# Mutations in a minibinder against phosphate acyltransferase

The target was phosphate acyltransferase from *Clostridium*.

Target sequence: MDLMKSLWEKAKSDKKKIVLAEGEEERNIEGCSKILKNELAHMILIGNKEKINETAKKLNVSIDRAEIIDPQTSEKVSTNTKEFYELRKHKGVTMEKAEQIVKDPIYFATMMVKMKDADGLVSG

Starting binder sequence: DDDDPSLQSLIIRIIIANLMAQKPSDVTSLVIDVDGKKYIVYMTKKKDNKPEVIVFNAKKKIDPDLIELIKEMFKDD

This is the structural model for those sequences.
Amino acid sequence: MDLMKSLWEKAKSDKKKIVLAEGEEERNIEGCSKILKNELAHMILIGNKEKINETAKKLNVSIDRAEIIDPQTSEKVSTNTKEFYELRKHKGVTMEKAEQIVKDPIYFATMMVKMKDADGLVSG
Amino acid sequence: DDDDPSLQSLIIRIIIANLMAQKPSDVTSLVIDVDGKKYIVYMTKKKDNKPEVIVFNAKKKIDPDLIELIKEMFKDD
Repeated sequence: MDLMKSLWEKAKSDKKKIVLAEGEEERNIEGCSKILKNELAHMILIGNKEKINETAKKLNVSIDRAEIIDPQTSEKVSTNTKEFYELRKHKGVTMEKAEQIVKDPIYFATMMVKMKDADGLVSG
Repeated sequence: DDDDPSLQSLIIRIIIANLMAQKPSDVTSLVIDVDGKKYIVYMTKKKDNKPEVIVFNAKKKIDPDLIELIKEMFKDD
């Protein structure tokens, strides 16, 4: 029995929501397309929607089933900011600074995991 | 390009994240090697039925404040 095939079947049987923090990077968009095609996870890409879609078109890959979330403008910025502030205010973080921090893609994706909007995060 | 090793590595890391998020872990972190590169995996421990996973490149400089936050998020008290 092929170990890799066994791992694929296990992933297909219980697809988790996996967020990619660098959603605008070509390799992440290509990987996202392959994961979606093979039904190995639900995919979330952090980044500018127009840039991500333009890159997918250039690469001739489909990411139609991926969720794309812009960390600068998402409705989740407000809730991520509030929760980050509560977690880090003991370190002197203000609400104003919390908003700036959570707009960073890696921090945004981390807060999505904290808020149960994603099951996992892959970065780097 | 299906034969690109960096693409294969990313696909494997996503699969691993999915699999690790399917059930609770006995540990809060471990290191994996994918195609000769090391990645740090942070995981929730046995506290609840919704395990969560974060995978970072071990060689990339990650903000220490972010690492501290992740450890606090995944702390099992």

All structures and binding changes were predicted by computation, not measured.

## Ile14Arg and Leu66Val

With arginine in place of Ile14 and valine in place of Leu66, the binder's predicted hold loosened greatly. No reliable pose emerged, and the starting design was kept. Binder Ile14 had nestled among target Ile18, Leu20, Ile35 and Met43, a hydrophobic patch probably inhospitable to charge.

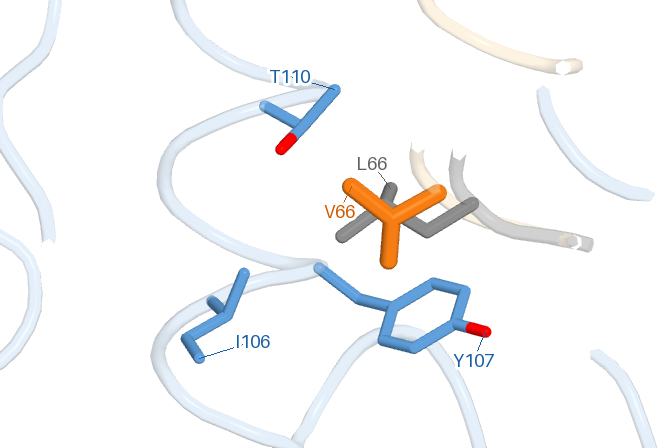
Leu66Val beside target Ile106, Tyr107 and Thr110, with the old side chain gray, the new orange and target residues blue. In every panel, a dashed line is a polar contact in that particular model; the discussion ignores those that don't recur across predictions.

## Leu19Tyr and Val55Ser

With tyrosine in place of Leu19 and serine in place of Val55, predicted binding was sharply reduced. Binder position 19 lost target Ala11, while position 55 lost its backbone hydrogen bonds to target Leu121 and Ser123. Serine favors strands less than valine does, which may have weakened that pairing.

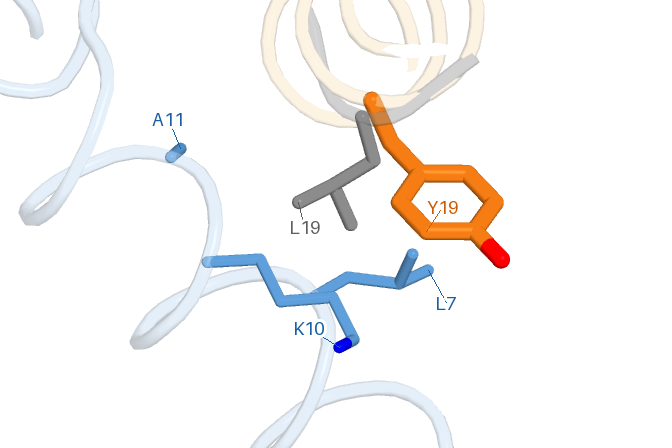
Leu19Tyr beside target Leu7, Lys10 and Ala11.

## Glu52Asn and Ile54Glu

The mutant with asparagine in place of Glu52 and glutamate in place of Ile54 was predicted to engage far less strongly than the starting design. It could not be placed reliably. The mutations removed the charge paired with target Lys116 and plausibly put an acid against hydrophobic target Leu121.

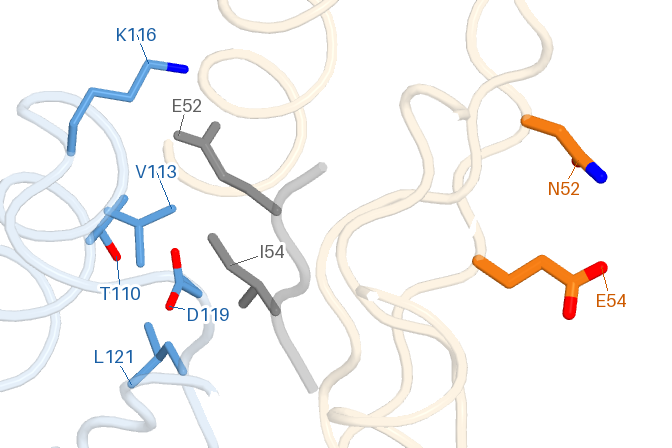
Glu52Asn and Ile54Glu, laid onto the earlier pose, beside target Val113, Lys116 and Leu121.

## Leu7Tyr, Ala17Leu, Leu66Ile and Phe74Asn

Introduced together, tyrosine in place of Leu7, leucine of Ala17, isoleucine of Leu66 and asparagine of Phe74 were a large setback for predicted binding. The tyrosine reached target Lys34, but binder positions 66 and 74 lost target Thr110 and Val113, respectively. Binder Ile14 also lost some hydrophobic partners, suggesting poorer packing along both helices.

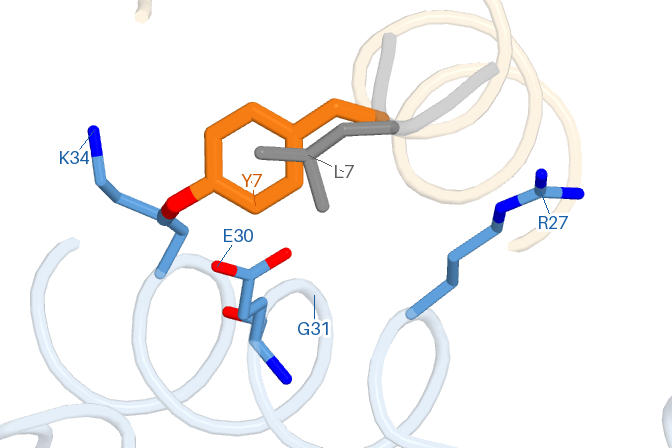
Leu7Tyr beside target Glu30 and Lys34.

## Asp1Glu, Arg13Glu, Lys50Ile and Glu68Arg

The form with glutamate in place of both Asp1 and Arg13, isoleucine of Lys50 and arginine of Glu68 performed far worse in the model than the starting design. Reversing the charge at binder position 68 erased salt bridges to target Arg88 and Lys91, while binder Glu1 approached the like-charged target Glu30. Both may have contributed.

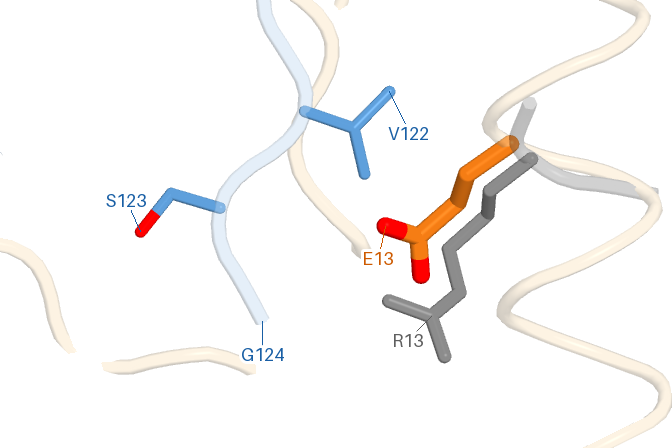
Arg13Glu beside target Val122, Ser123 and Gly124.

## Leu19Val and Val53Ala

With valine in place of Leu19 and alanine in place of Val53, the predicted hold was essentially unchanged. The smaller valine still reached target Leu7, Lys10 and Ala11. Alanine preserved the hydrogen bonds to target Asp119 and Leu121, which used only backbone atoms. The starting design remained the best so far.

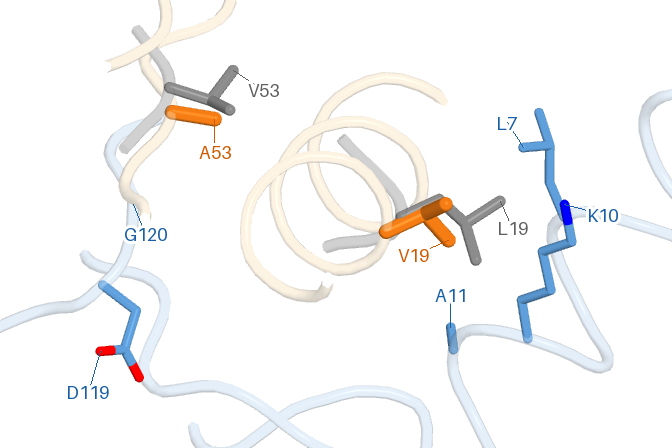
Leu19Val and Val53Ala beside target Leu7, Lys10, Ala11 and Asp119.

## Glu52Arg, Val53Ala, Asn57Asp and Lys60Glu

With arginine in place of Glu52, alanine of Val53, aspartate of Asn57 and glutamate of Lys60, predicted binding was enhanced. Binder Arg52 traded a salt bridge with target Lys116 for broader packing and hydrogen bonds to the backbone of target Val113 and Lys114. These may have outweighed the nearby like charge, although no mutation was tested alone. All four were carried forward in the best design so far.

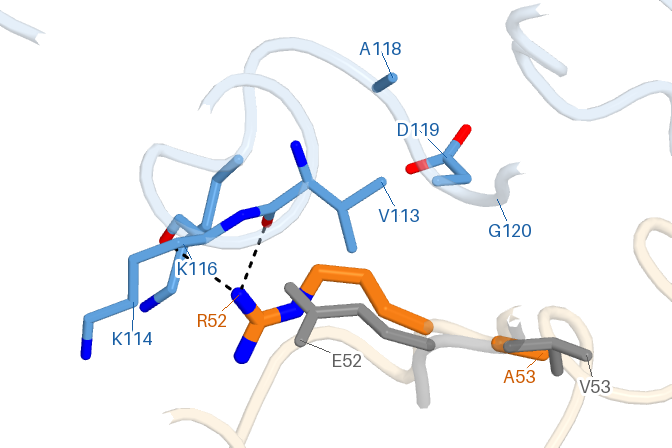
Glu52Arg and Val53Ala beside target Val113, Lys114, Lys116 and Asp119.

## Ile11Val, Ile14Val, Leu69Ile and Glu72Tyr

The mutant with valine in place of both Ile11 and Ile14, isoleucine of Leu69 and tyrosine of Glu72 was predicted to engage about as strongly as the best design so far, and was not kept. Binder Val14 retained most of its hydrophobic partners. Tyrosine lay against target Leu87, perhaps offsetting the lost salt bridge to target Arg88.

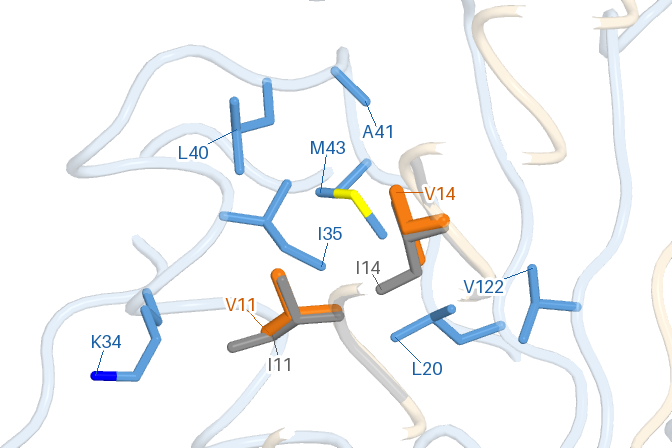
Ile14Val and Ile11Val beside target Leu20, Lys34, Ile35 and Met43.

## Leu19Met and Met73Val

Methionine in place of Leu19 and valine in place of Met73 were together neutral for predicted binding, and were not adopted. They lost target Ala11 and Thr110, respectively, but both stayed hydrophobic and kept their other partners, which apparently sufficed.

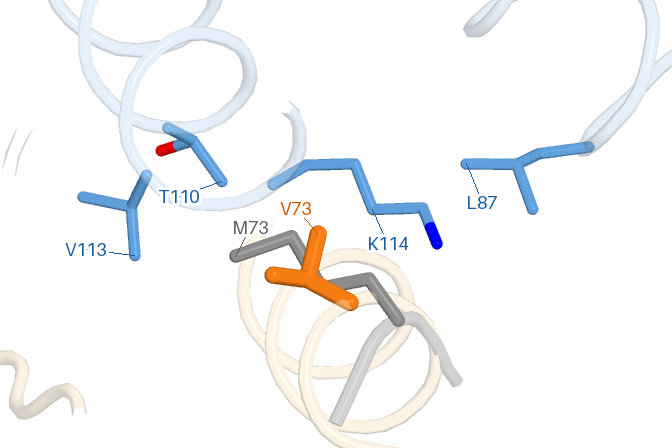
Met73Val beside target Thr110, Val113 and Lys114.

## Ile54Ser and Phe74Tyr

The form with serine in place of Ile54 and tyrosine in place of Phe74 performed worse in the model than the best design so far. Serine kept target Leu121 but lost target Val113, which tyrosine still touched. Hydroxyl groups may have suited this nonpolar surface poorly.

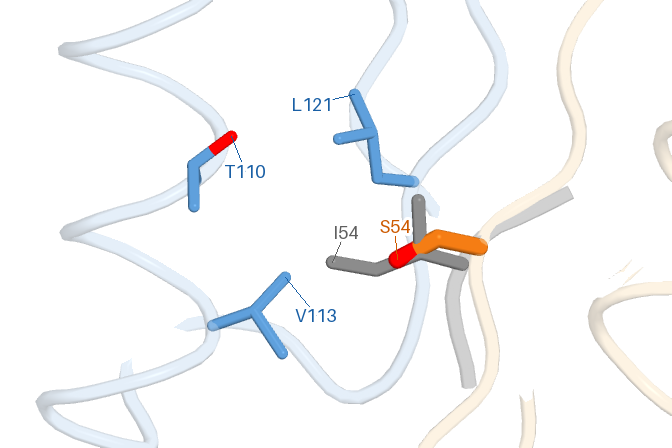
Ile54Ser beside target Thr110, Val113 and Leu121.

## Leu7Val, Leu10Glu, Asp65Gln and Leu66Phe

With valine in place of Leu7, glutamate of Leu10, glutamine of Asp65 and phenylalanine of Leu66, the predicted hold loosened greatly. Binder Glu10 gained a salt bridge to target Arg27. This apparently could not repay losses elsewhere, including position 66's contact with target Thr110 and its hydrogen bond to target Tyr107.

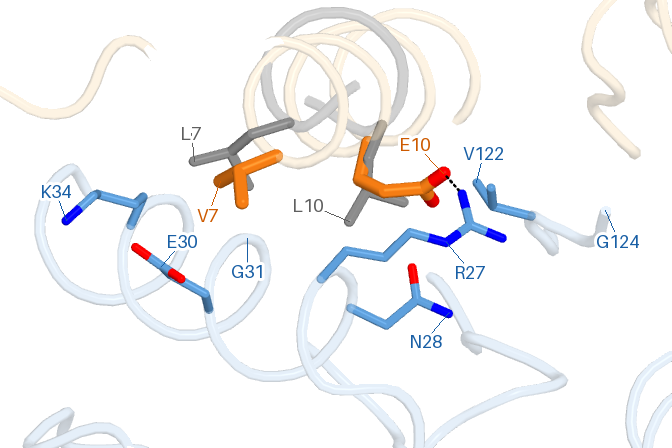
Leu10Glu and Leu7Val beside target Arg27, Asn28 and Glu30.

## Ile15Tyr, Leu69Ala, Glu72Ser and Phe74Tyr

With tyrosine in place of both Ile15 and Phe74, alanine of Leu69 and serine of Glu72, predicted binding was much reduced. Binder Tyr15 reached additional partners, target Met4 and Ile35. However, the second helix gave up packing against target Phe84 and Tyr107 at position 69 and a salt bridge at position 72, possibly the greater cost.

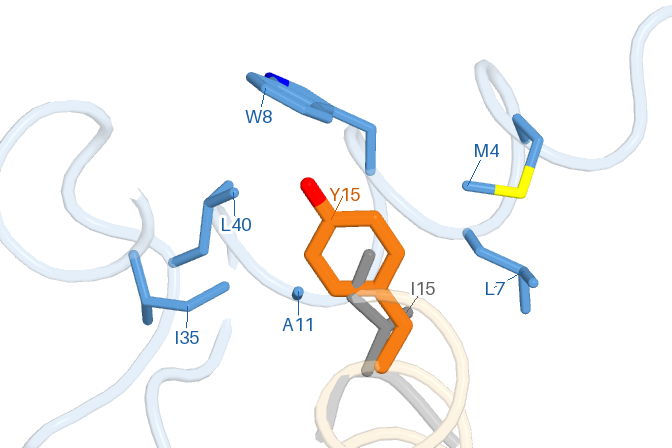
Ile15Tyr beside target Met4, Trp8, Ile35 and Leu40.

## Ile54Phe and Glu60Thr

The mutant with phenylalanine in place of Ile54 and threonine in place of Glu60 was predicted to engage less strongly than the best design so far. The ring reached target Thr110, but binder Met73 and Phe74 both lost target Val113, suggesting crowding. Threonine only grazed target Gly124, where glutamate had rested.

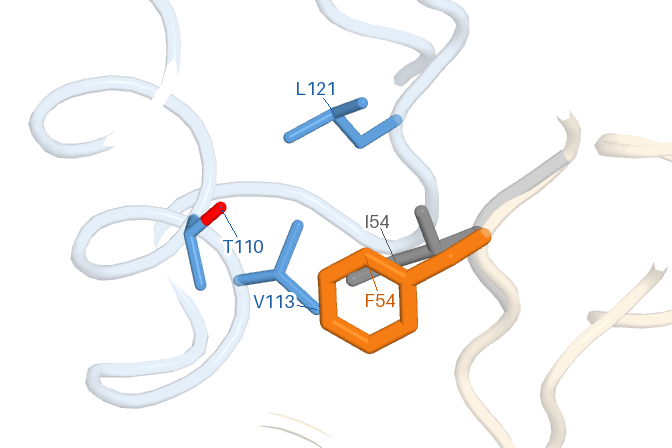
Ile54Phe beside target Thr110, Val113 and Leu121.

## Leu10Ile, Ala17Ser, Val55Ala and Glu60Lys

Isoleucine in place of Leu10, serine of Ala17, alanine of Val55 and lysine of Glu60 were a setback for predicted binding. The binder shifted, and its positions 10 and 17 lost their contacts with target Arg27, Asn28 and Ile18. The lysine's new salt bridge to target Glu22 apparently did not compensate.

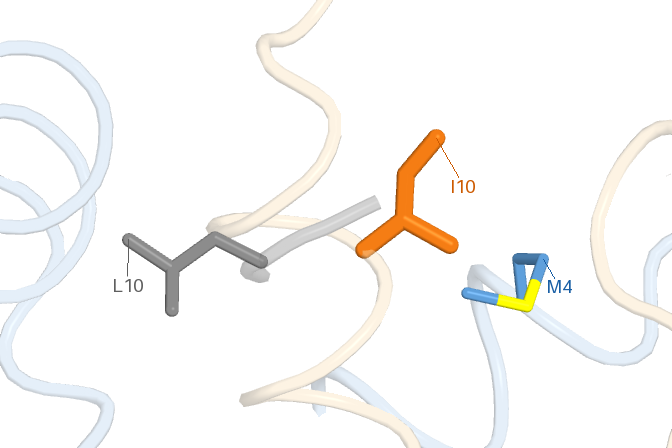
Leu10Ile with target Met4, the old binder laid onto the new pose.

## Ile15Val and Arg52His

The form with valine in place of Ile15 and histidine in place of Arg52 performed far worse in the model than the best design so far. Valine lost target Leu7, and histidine lacked arginine's hydrogen bonds to the target backbone. Both side chains may have been too short.

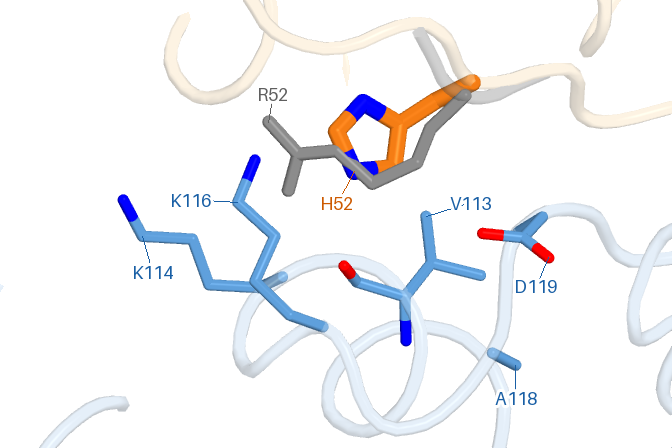
Arg52His beside target Val113, Lys114 and Lys116.

## Ala17Phe and Leu69Asp

With phenylalanine in place of Ala17 and aspartate in place of Leu69, the predicted hold loosened drastically. No dependable pose was available to explain this. The ring may have crowded target Ile18, or the acid may have been poorly tolerated beside target Phe84 and Tyr107.

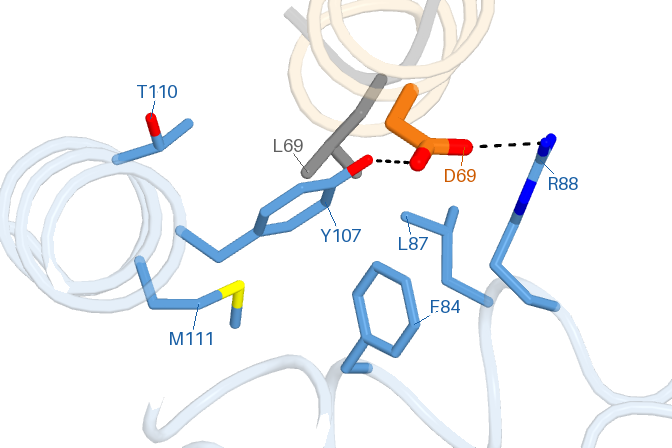
Leu69Asp beside target Phe84, Arg88 and Tyr107.

## Phe56Asn and Glu60Tyr

With asparagine in place of Phe56 and tyrosine in place of Glu60, predicted binding was greatly reduced. Their packing against target Ser123 and Gly124 faded to glancing contact. These modest changes did not readily explain so large a loss.

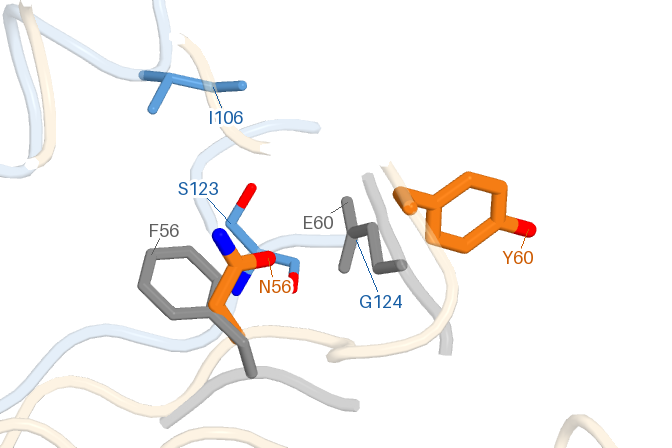
Glu60Tyr and Phe56Asn beside target Ile106, Ser123 and Gly124.

## Leu10Ala and Arg52Asp

The mutant with alanine in place of Leu10 and aspartate in place of Arg52 was predicted to engage far less strongly than the best design so far. Alanine scarcely reached target Arg27 and Asn28, while aspartate kept only packing against target Val113. Lost reach and lost hydrogen bond donors probably both mattered.

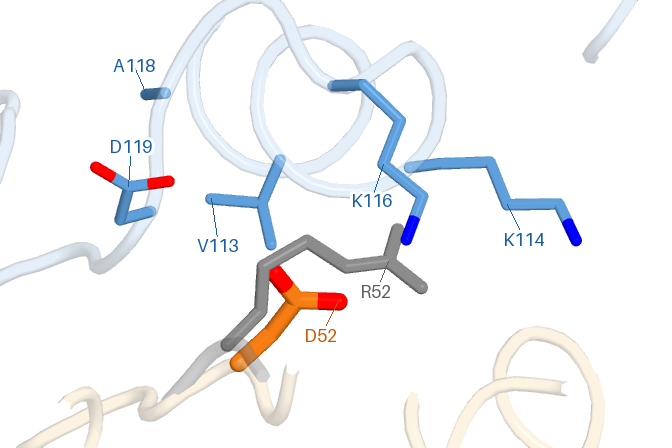
Arg52Asp beside target Val113, Lys114 and Asp119.

## Leu19Val and Met73Ile

Valine in place of Leu19 and isoleucine in place of Met73 were an improvement for predicted binding, and both were kept. Valine retained target Leu7, Lys10 and Ala11, and binder Ile15 gained target Met4. Isoleucine lost target Val113 but, unlike the earlier valine at position 73, kept target Thr110. It may have fitted more snugly, though neither mutation was tested alone.

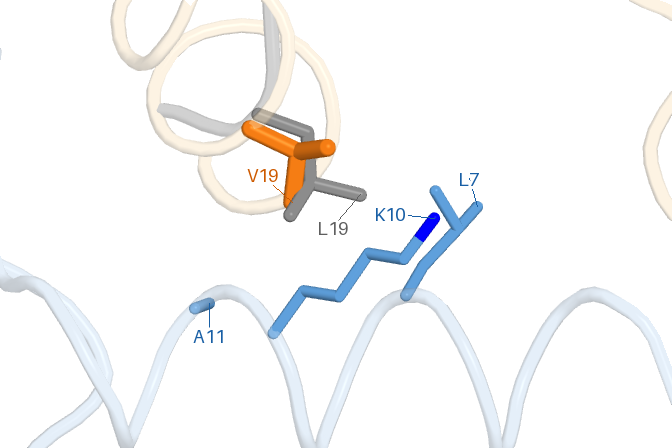
Leu19Val beside target Leu7, Lys10 and Ala11.

## What the predictions favored

The best design overall combined Leu19Val, Glu52Arg, Val53Ala, Asn57Asp, Lys60Glu and Met73Ile.

Its sequence: DDDDPSLQSLIIRIIIANVMAQKPSDVTSLVIDVDGKKYIVYMTKKKDNKPRAIVFDAKEKIDPDLIELIKEIFKDD

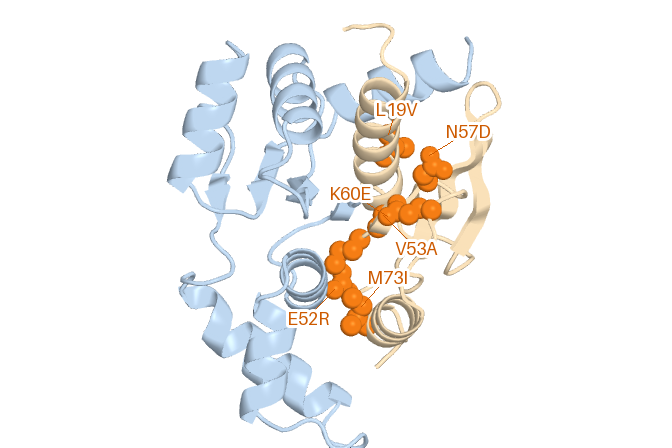
The final complex, with the target pale blue, the binder pale orange and side chains differing from the start as orange spheres.

Because mutations came in groups, preferences at single positions remained inferences. On the binder's first helix, the predictions favored Leu10, aliphatic side chains at 14, 15 and 19, and a small alanine at 17. Binder Asn18 and Gln22, never varied, supplied hydrogen bonds to the target backbone.

Around the binder's pairing strand, they favored arginine at 52 reaching the target backbone, isoleucine at 54, phenylalanine at 56, and backbone bonds from 53 and 55 to target Asp119 and Leu121. On the second helix, they favored hydrophobic Leu66, Leu69, Ile73 and Phe74, with glutamates facing target Arg88 and Lys91.

The changes to avoid were charges at binder positions 14, 54 and 69, rings at 17 and 54, and shorter replacements for Arg52. A new salt bridge did not rescue mutants that gave up established packing.